User: The target is an HTH merR-type domain-containing protein.

Target sequence: MTTDTDRDTGEPTLTIDELAARAGMTVRTVRFYGTKGLLPPPVLGPRRVGHYGQQHLARLALIEELQHQGMTLAAIERYMEQLPADLSHHDLAIHRAVVASWAPDTVETLTAEELGRRAGRPLGEDDVERLAAMGVVRPDGDAFRVDSGLLRLAVQLLDVPLSEAVILASRQVLIKHSRAAAHELSQLFRGEVLERDEEDVKSLSAYMQPLVVQALLTTFQRSLKEEVHQWLADTHTESRGDTRTGSQEGRSA

Starting binder: MSSEQSKRNREKFIFFSQPLLLFYHKIKKKYKEEHDDGSEETKKVLKLIEQIYLFLAKLLKDYFRSQ

A model of the two together, with the target as the first chain:
């Protein structure tokens, strides 16, 4: 017997029947995933009835996307097992959209009306300009070239409290240097594999690429922390150090 | 690109996107623990971390799609 609490509360508490219905699955399928450890346990309410929330919906949506992308159940189990149990439903939704963005031909031509429908809300001229700064939308005559795989996430980011100029500049910096790093690393790996057979190349690539990604992220994190620390130190001293026309080593504003 | 190569590149993208997500989660969680004051500055930094994650994920996708 379902409770009436989900009609009047801010965040509904779902029974397994309600969870399955909202996820577009059978109860049997949801229970199967629970048995496999793919979902966190429900919260037990009165009479020991299990209650589910946005966390469970987001995990089911991610599982469904991984299946749509062609992963086997065994691979999905390993994938989901590696995810921290305390990921928010927001982070899970963002990650699902990242996985879904692989879909072929993510760039479409849309009218302004279609763009608003796909965004899930009305978009003003300022919104479209910000989406363009994010690289998600490009005007094309009376229509728009749209990265439909990223549109919904980009719309959520429209309310970021940073100025459009800062967002645009930040994206350009990241694009420039990440492309250069990816290109140079790709060239190094290609040089290493030219004299190897295909099977050896596949094995080495599968082993090396996760390590390279982790190294890049670690290096970036350390560098970013150092730059923020230096910026805060420079701000406190008000040291713009007008040494003329000389280099500023990236400390100037 | 062959259909088999495209499928393998998709699998690689999905596989490598997981460590990226885990690293993003770890950084975000650590920052929240050190600055859990609900301030607007904390919210701005958390959103910046999220944007960096999304951008790196796009670069990872573009790399594997170009292979």
């Amino acid at each position: 017997m379902t409770t009436d609490t989900d009609r009047d509360t801010g965040e509904p508490t779902l029974t397994i029947d309600e969870l399955a219905a909202r996820a577009g699955m059978t109860v049997r399928t949801v229970r199967f995933y629970g048995t496999k450890g793919l979902l966190p346990p429900p919260v037990l309410g009165p009479r020991r009835v299990g209650h589910y929330g946005q966390q469970h919906l987001a995990r089911l949506a991610l599982i469904e996307e991984l299946q749509h992308q062609g992963m086997t159940l065994a691979a999905i189990e390993r994938y989901m097992e590696q995810l921290p149990a305390d990921l928010s439903h927001h982070d899970l939704a963002i990650h699902r959209a990242v996985v879904a963005s692989w879909a072929p031909d993510t760039v479409e031509t849309l009218t302004a009306e279609e763009l608003g429908r796909r965004a899930g809300r009305p978009l003003g001229e300022d919104d479209v300009e910000r989406l363009a700064a994010m690289g998600v939308v490009r005007p094309d005559g009376d229509a728009f070239r749209v990265d439909s795989g990223l549109l919904r996430l980009a719309v959520q980011l429209l309310d970021v409290p940073l100025s459009e100029a800062v967002i645009l500049a930040s994206r350009q910096v990241l694009i420039k240097h990440s492309r250069a790093a990816a290109h140079e690393l790709s060239q190094l790996f290609r040089g290493e594999v030219l004299e190897r057979d295909e099977e050896d190349v596949k094995s080495l690539s599968a082993y090396m690429q996760p390590l390279v990604v982790q190294a890049l992220l670690t290096t970036f994190q350390r560098s970013l922390k150092e730059e923020v620390h230096q910026w805060l130190a420079d701000t406190h001293t008000e040291s713009r150090g007008d040494t003329r026309t000389g280099s500023q080593e990236g400390r100037s504003a | 690109m062959s259909s088999e190569q495209s499928k393998r590149n998709r699998e690689k993208f999905i596989f490598f996107s997981q460590p990226l997500l885990l690293f993003y989660h770890k950084i975000k969680k650590k920052y929240k623990e050190e600055h859990d004051d609900g301030s607007e500055e904390t919210k701005k930094v958390l959103k910046l971390i999220e944007q960096i994650y999304l951008f790196l994920a796009k670069l990872l996708k573009d790399y594997f799609r170009s292979q």

Expert: Every structure and binding effect described here comes from a prediction model, not a laboratory test.

User: What do R8E and E50Q do to the binder?

Expert: The ranking is essentially unchanged. Position 8, in the binder's first helix, has no stable target contact with either charge. In the second helix, Gln50 still rests on target Ile94 but loses the glutamate's hydrogen bond to His90, so that bond seems dispensable. The starting binder remains the working design, which changes only when a mutant ranks higher.

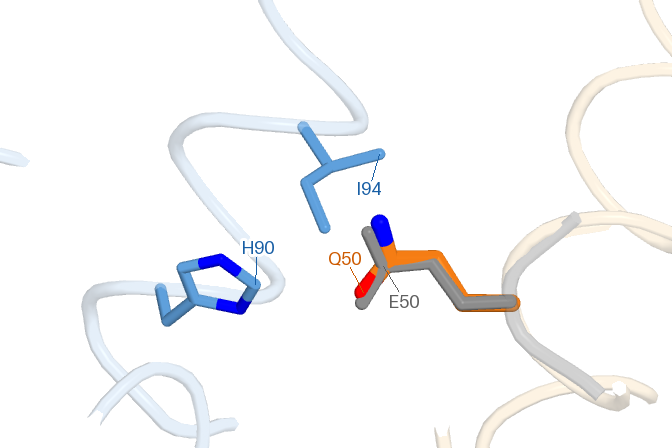
E50Q beside target His90 and Ile94, with the old side chain gray, the new one orange and target residues blue. The close-ups each come from a single predicted structure, whose polar contacts are dashed; the text counts only contacts that most of the models share.

User: How about R10K with K61E?

Expert: Predicted affinity decreases. Lys10 preserves the arginine's contacts with target Gln69 and Trp102, while Glu61 hydrogen-bonds to target Ser101, against which the lysine packs. The binder shifts and loses packing on target Leu150, Leu174 and Leu217. The charge reversal may be responsible, but it is not tested alone.

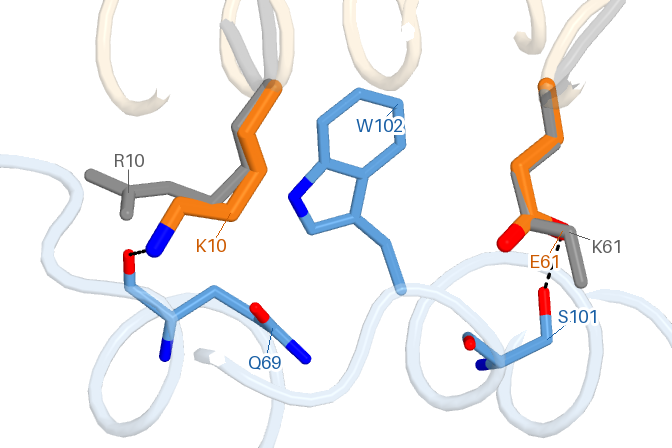
R10K and K61E with target Gln69, Ser101 and Trp102.

User: And F13L plus L54K?

Expert: This mutant ranks far lower. Binder Phe13 spans target Val98 and Trp102, whereas leucine reaches only Trp102. Binder Leu54 sits against target Ile94 and Leu153, but lysine merely grazes Ile94. Both replacements remove nonpolar packing, a plausible cause of the loss.

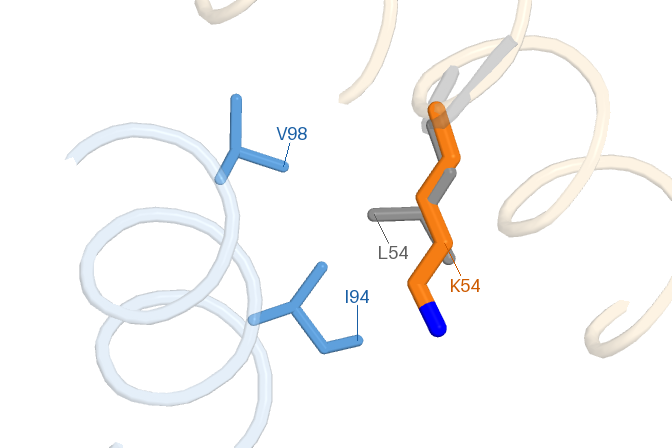
L54K near target Ile94 and Val98.

User: What happens with L21T and F23I?

Expert: The predicted loss is large, and no reliable pose emerges. In the working design, Leu21 lies against target Leu87 and His95, and Phe23 against target Leu217. Threonine is shorter and more polar than leucine, and both new residues branch close to the backbone, which suits a helix less well. Either could contribute.

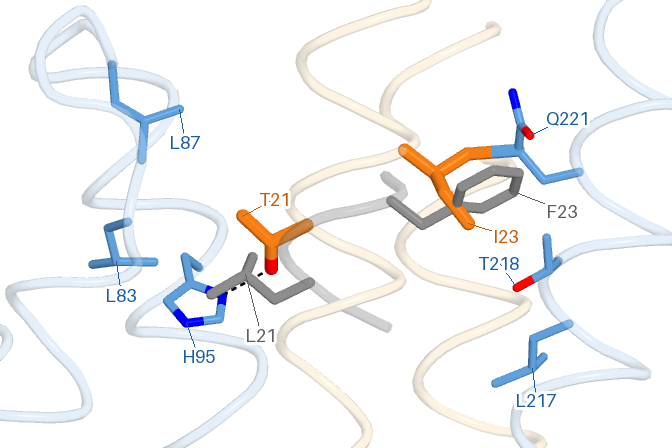
L21T and F23I with target Leu87, His95 and Leu217.

User: Does S6F with R10Q change anything?

Expert: It ranks about level. Binder Ser6 hardly reaches target Trp102, while phenylalanine covers both Trp102 and Pro104. Gln10 retains the arginine's hydrogen bond to the backbone of target Gln69 and adds bonding to that residue. Lost packing on target Leu150 and Leu217 may offset these additions.

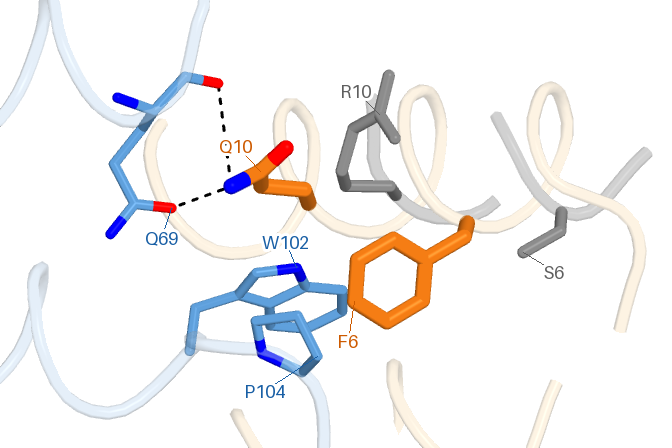
S6F and R10Q with target Gln69, Trp102 and Pro104.

User: What about R8K and F23L?

Expert: The prediction hardly moves. Binder position 8 again makes no lasting contact, and Leu23 gives up the phenylalanine's packing on target Leu217. That contact appears expendable, which makes L21T the likelier culprit in the L21T, F23I mutant.

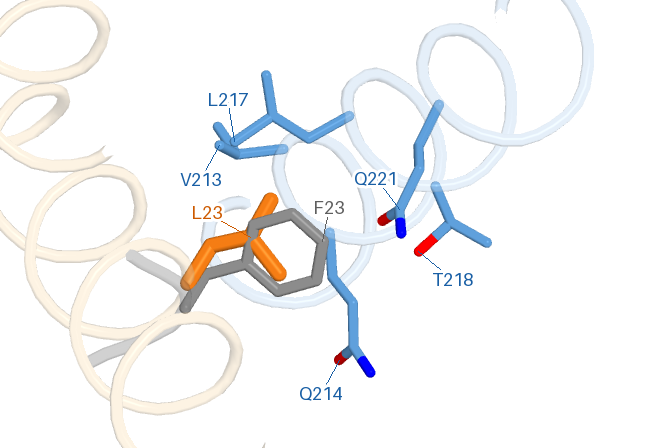
F23L near target Val213, Leu217 and Gln221.

User: How do S6Y and E50R fare?

Expert: Predicted affinity increases, and this becomes the working design. Unlike serine, Tyr6 both packs against target Trp102 and hydrogen-bonds to it. Arg50 drops the bond to target His90 but stays on Ile94, and the pose shifts. Tyrosine's combination of ring and hydroxyl may suit this site, though the credit cannot be divided between the replacements.

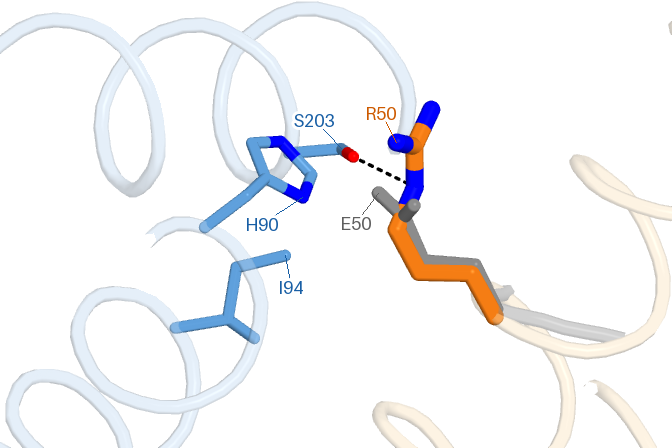
E50R with target His90, Ile94 and Ser203.

User: What follows from F13N and Y24I?

Expert: The mutant comes out far behind in the prediction, in a different pose. Asn13 touches target Trp102 but lacks the phenylalanine's reach to Val98. Ile24 loses the tyrosine's packing and hydrogen bond with target Asp91. Removing these rings from the first helix probably unseats it.

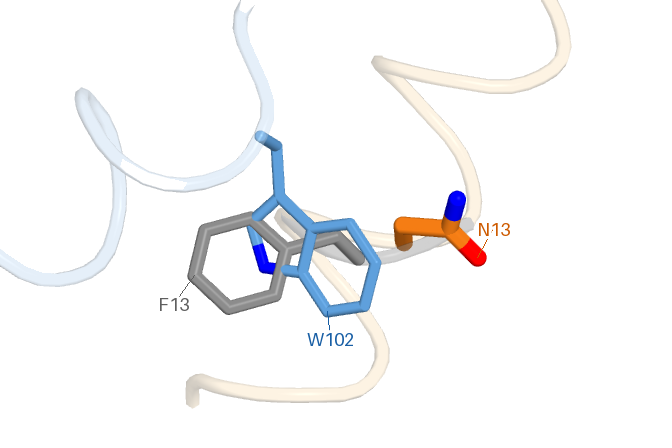
F13N beside target Trp102.

User: And R10H with Y24P?

Expert: It ranks much worse and binds differently in the model. His10 still contacts target Gln69 and Trp102, but loses the salt bridge that Arg10 makes with target Glu108 in the working design. Pro24 abandons target Asp91 and, having no backbone amide hydrogen, probably disrupts the helix too.

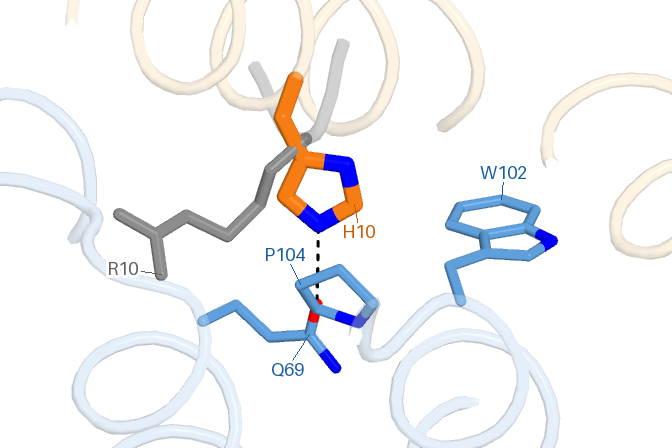
R10H with target Gln69, Trp102 and Pro104.

User: What do I14V and Q18E do?

Expert: There is no clear predicted change. The shorter Val14 keeps isoleucine's contacts with target Gln69, Met71 and Tyr79 but misses Val99. Glu18 loses glutamine's hydrogen bond to the target's Tyr79 backbone and its packing on Leu83. New contacts from binder Phe16 and Phe23 in the shifted pose may compensate.

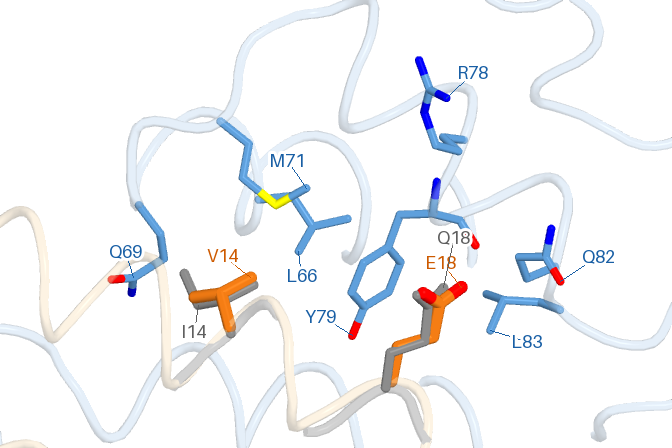
I14V and Q18E with target Gln69, Met71, Tyr79, Gln82 and Leu83.

User: How does R10Q with I14T compare?

Expert: It holds roughly even. Gln10 packs on target Gln69 and Trp102 without the Glu108 salt bridge, so a positive charge seems unnecessary there. Thr14 leaves target Met71 but stays against Tyr79 and Val99, and hydrogen-bonds to Gln69 and Tyr79. A small, neutral polar group is apparently tolerated.

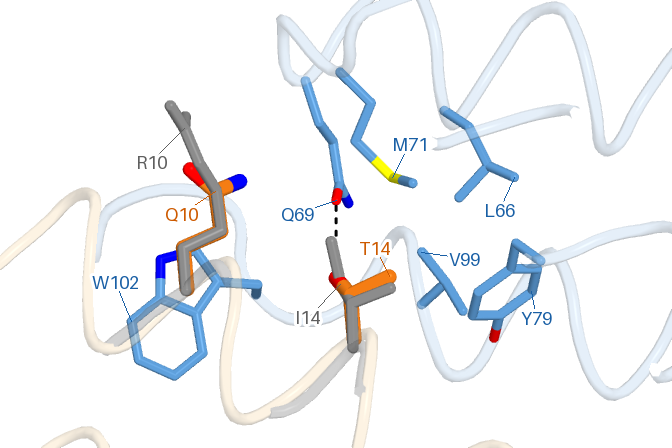
R10Q and I14T with target Gln69, Met71, Tyr79, Val99 and Trp102.

User: What about Y6F and K28N?

Expert: The result is a predicted loss. Phe6 keeps its ring on target Trp102 but has no hydroxyl for the hydrogen bond. Asn28, short and neutral, only brushes target Asp91, with which the lysine forms a salt bridge. Either missing polar interaction could explain the drop.

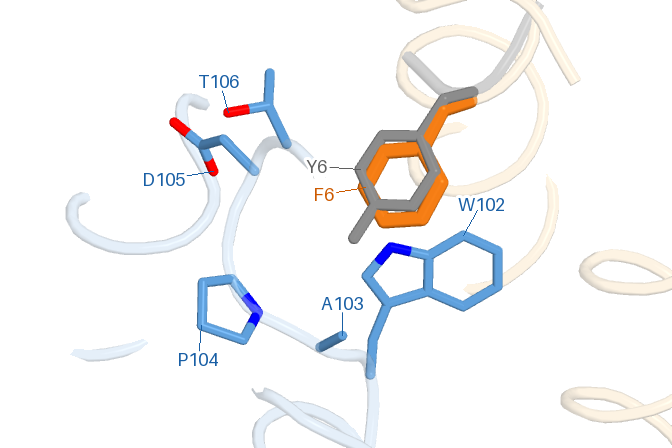
Y6F near target Trp102, Pro104 and Asp105.

User: And Y6K together with I14D?

Expert: Predicted affinity decreases sharply, with no trustworthy pose. Lysine removes the binder's ring from beside target Trp102. Aspartate puts a charge where Ile14 nestles among target Met71, Tyr79 and Val99. Since valine and threonine are tolerated there, burying that charge is a likely problem.

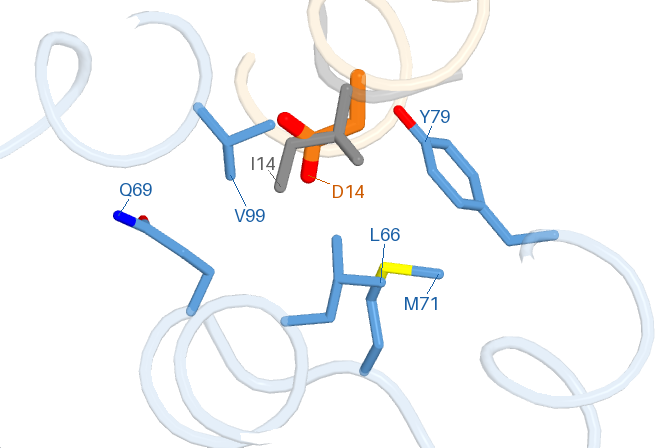
I14D among target Leu66, Gln69, Met71, Tyr79 and Val99.

User: What comes of K7R and R50W?

Expert: This mutant ranks lower. Arg7 loses the lysine's salt bridge to target Glu114. Trp50 extends beyond the arginine's contact with target Ile94 to reach Leu153 and Leu157, but the pose shifts, and binder Ser17, Leu21 and Tyr24 lose interactions with target Tyr79, Leu87 and Asp91, respectively. The added bulk may come at the first helix's expense.

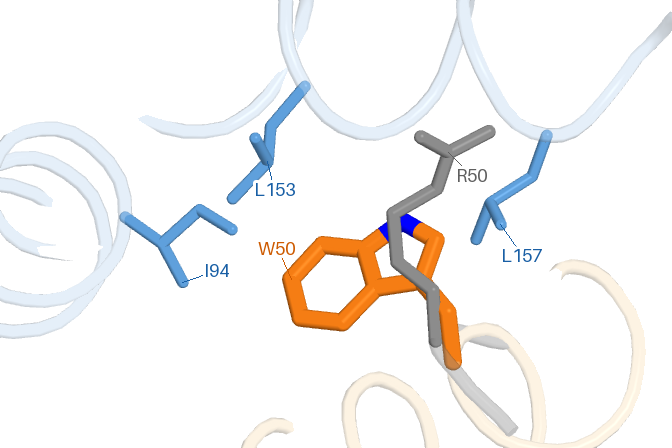
R50W with target Ile94, Leu153 and Leu157.

User: How about Y6K with R65E?

Expert: The ranking stays about the same. Lys6 only skims target Trp102 and Asp105, while Glu65 packs on Trp102 without the arginine's hydrogen bond to its backbone. The contacts do not explain why these losses cost so little. Still, the result suggests that Tyr6 is not essential, and points to I14D and K28N in the earlier pairings at position 6.

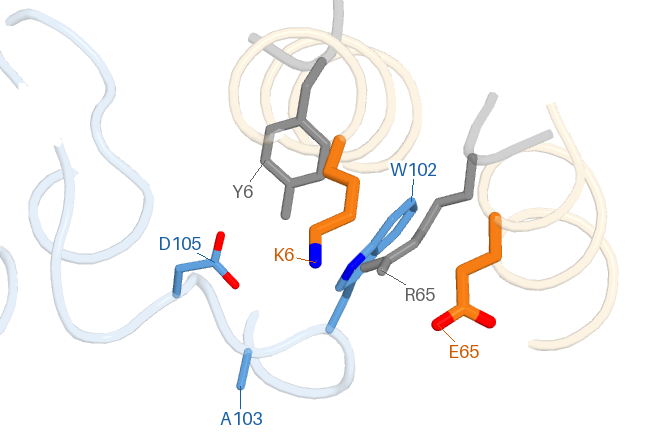
Y6K and R65E with target Trp102, Ala103 and Asp105.

User: What do F13V and H25N do?

Expert: The mutant falls far behind in the prediction, and its placement is uncertain. Valine is much smaller than the ring that covers target Val98 and Trp102. Binder His25 lies along the target loop of Pro84, Asp86 and Leu87 and hydrogen-bonds to Asp86, a fit asparagine may not reproduce. Either replacement could be responsible.

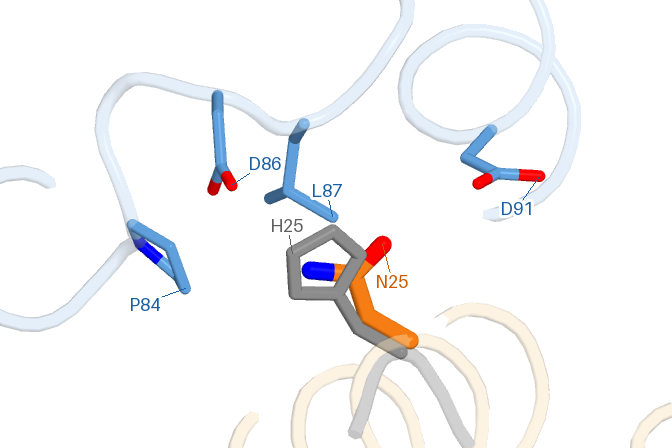
H25N near target Pro84, Asp86, Leu87 and Asp91.

User: And Q18L with L22I?

Expert: This brings a predicted gain and becomes the working design. Leu18 gives up glutamine's hydrogen bond to the target's Tyr79 backbone but keeps the packing on Tyr79, Gln82 and Leu83. Ile22 rests on target Pro84, as leucine does. A nonpolar side chain may suit the surface of Tyr79 and Leu83 better, although neither replacement is tested separately.

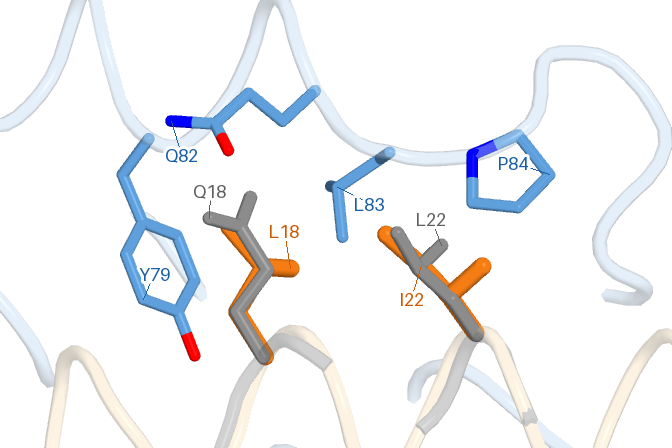
Q18L and L22I with target Tyr79, Gln82, Leu83 and Pro84.

User: What happens with S17G and Y53R?

Expert: It ranks far lower, without a dependable pose. Glycine removes the hydroxyl with which binder Ser17 bonds to target Tyr79, and tends to loosen helices. Binder Tyr53 hydrogen-bonds to target His95 and packs on Val98, so arginine would bring a charge to a partly nonpolar site. Both changes could hurt.

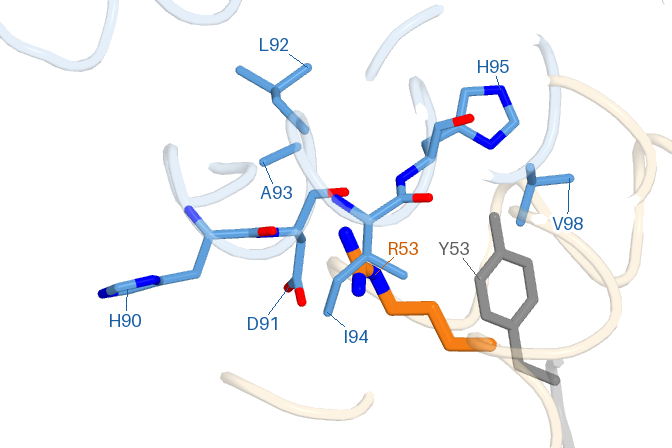
Y53R near target Asp91, Ile94, His95 and Val98.

User: Which design is best overall, and what does this target want?

Expert: The working design carrying S6Y, Q18L, L22I and E50R ranks far above the start, with a confidently predicted interface.

Final sequence: MSSEQYKRNREKFIFFSLPLLIFYHKIKKKYKEEHDDGSEETKKVLKLIRQIYLFLAKLLKDYFRSQ

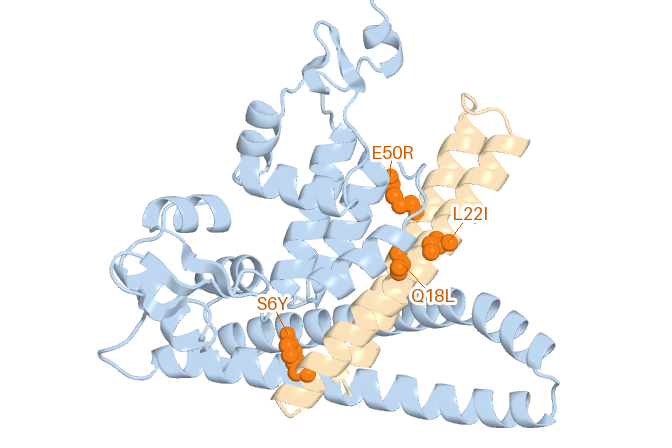
The final complex, with the target pale blue, the binder pale orange and side chains that differ from the start as orange spheres.

The predictions favor a first helix with a nonpolar core: Phe13 on target Val98 and Trp102, an uncharged residue at 14 against Tyr79, and Leu21 on Leu87 and His95. Leu18 and Ile22 extend that surface over target Leu83 and Pro84. Polar partners accompany it, with binder Ser17 bonding to target Tyr79, Tyr24 and Lys28 to Asp91, and His25 and Lys29 to Asp86.

On the second helix, they favor keeping Tyr53 against target His95 and Val98, and Lys61 beside Trp102. Binder Tyr6 and Arg50 help as a pair, while positions 8 and 23 tolerate some change, as does glutamine at 10.

Because the replacements come in pairs, each warning is an inference. The predictions argue against shrinking binder residues 13 or 21, removing the rings at 24, 25 or 53, placing a charge at 14 or 54, adding tryptophan's bulk at 50, and putting proline or glycine within the first helix.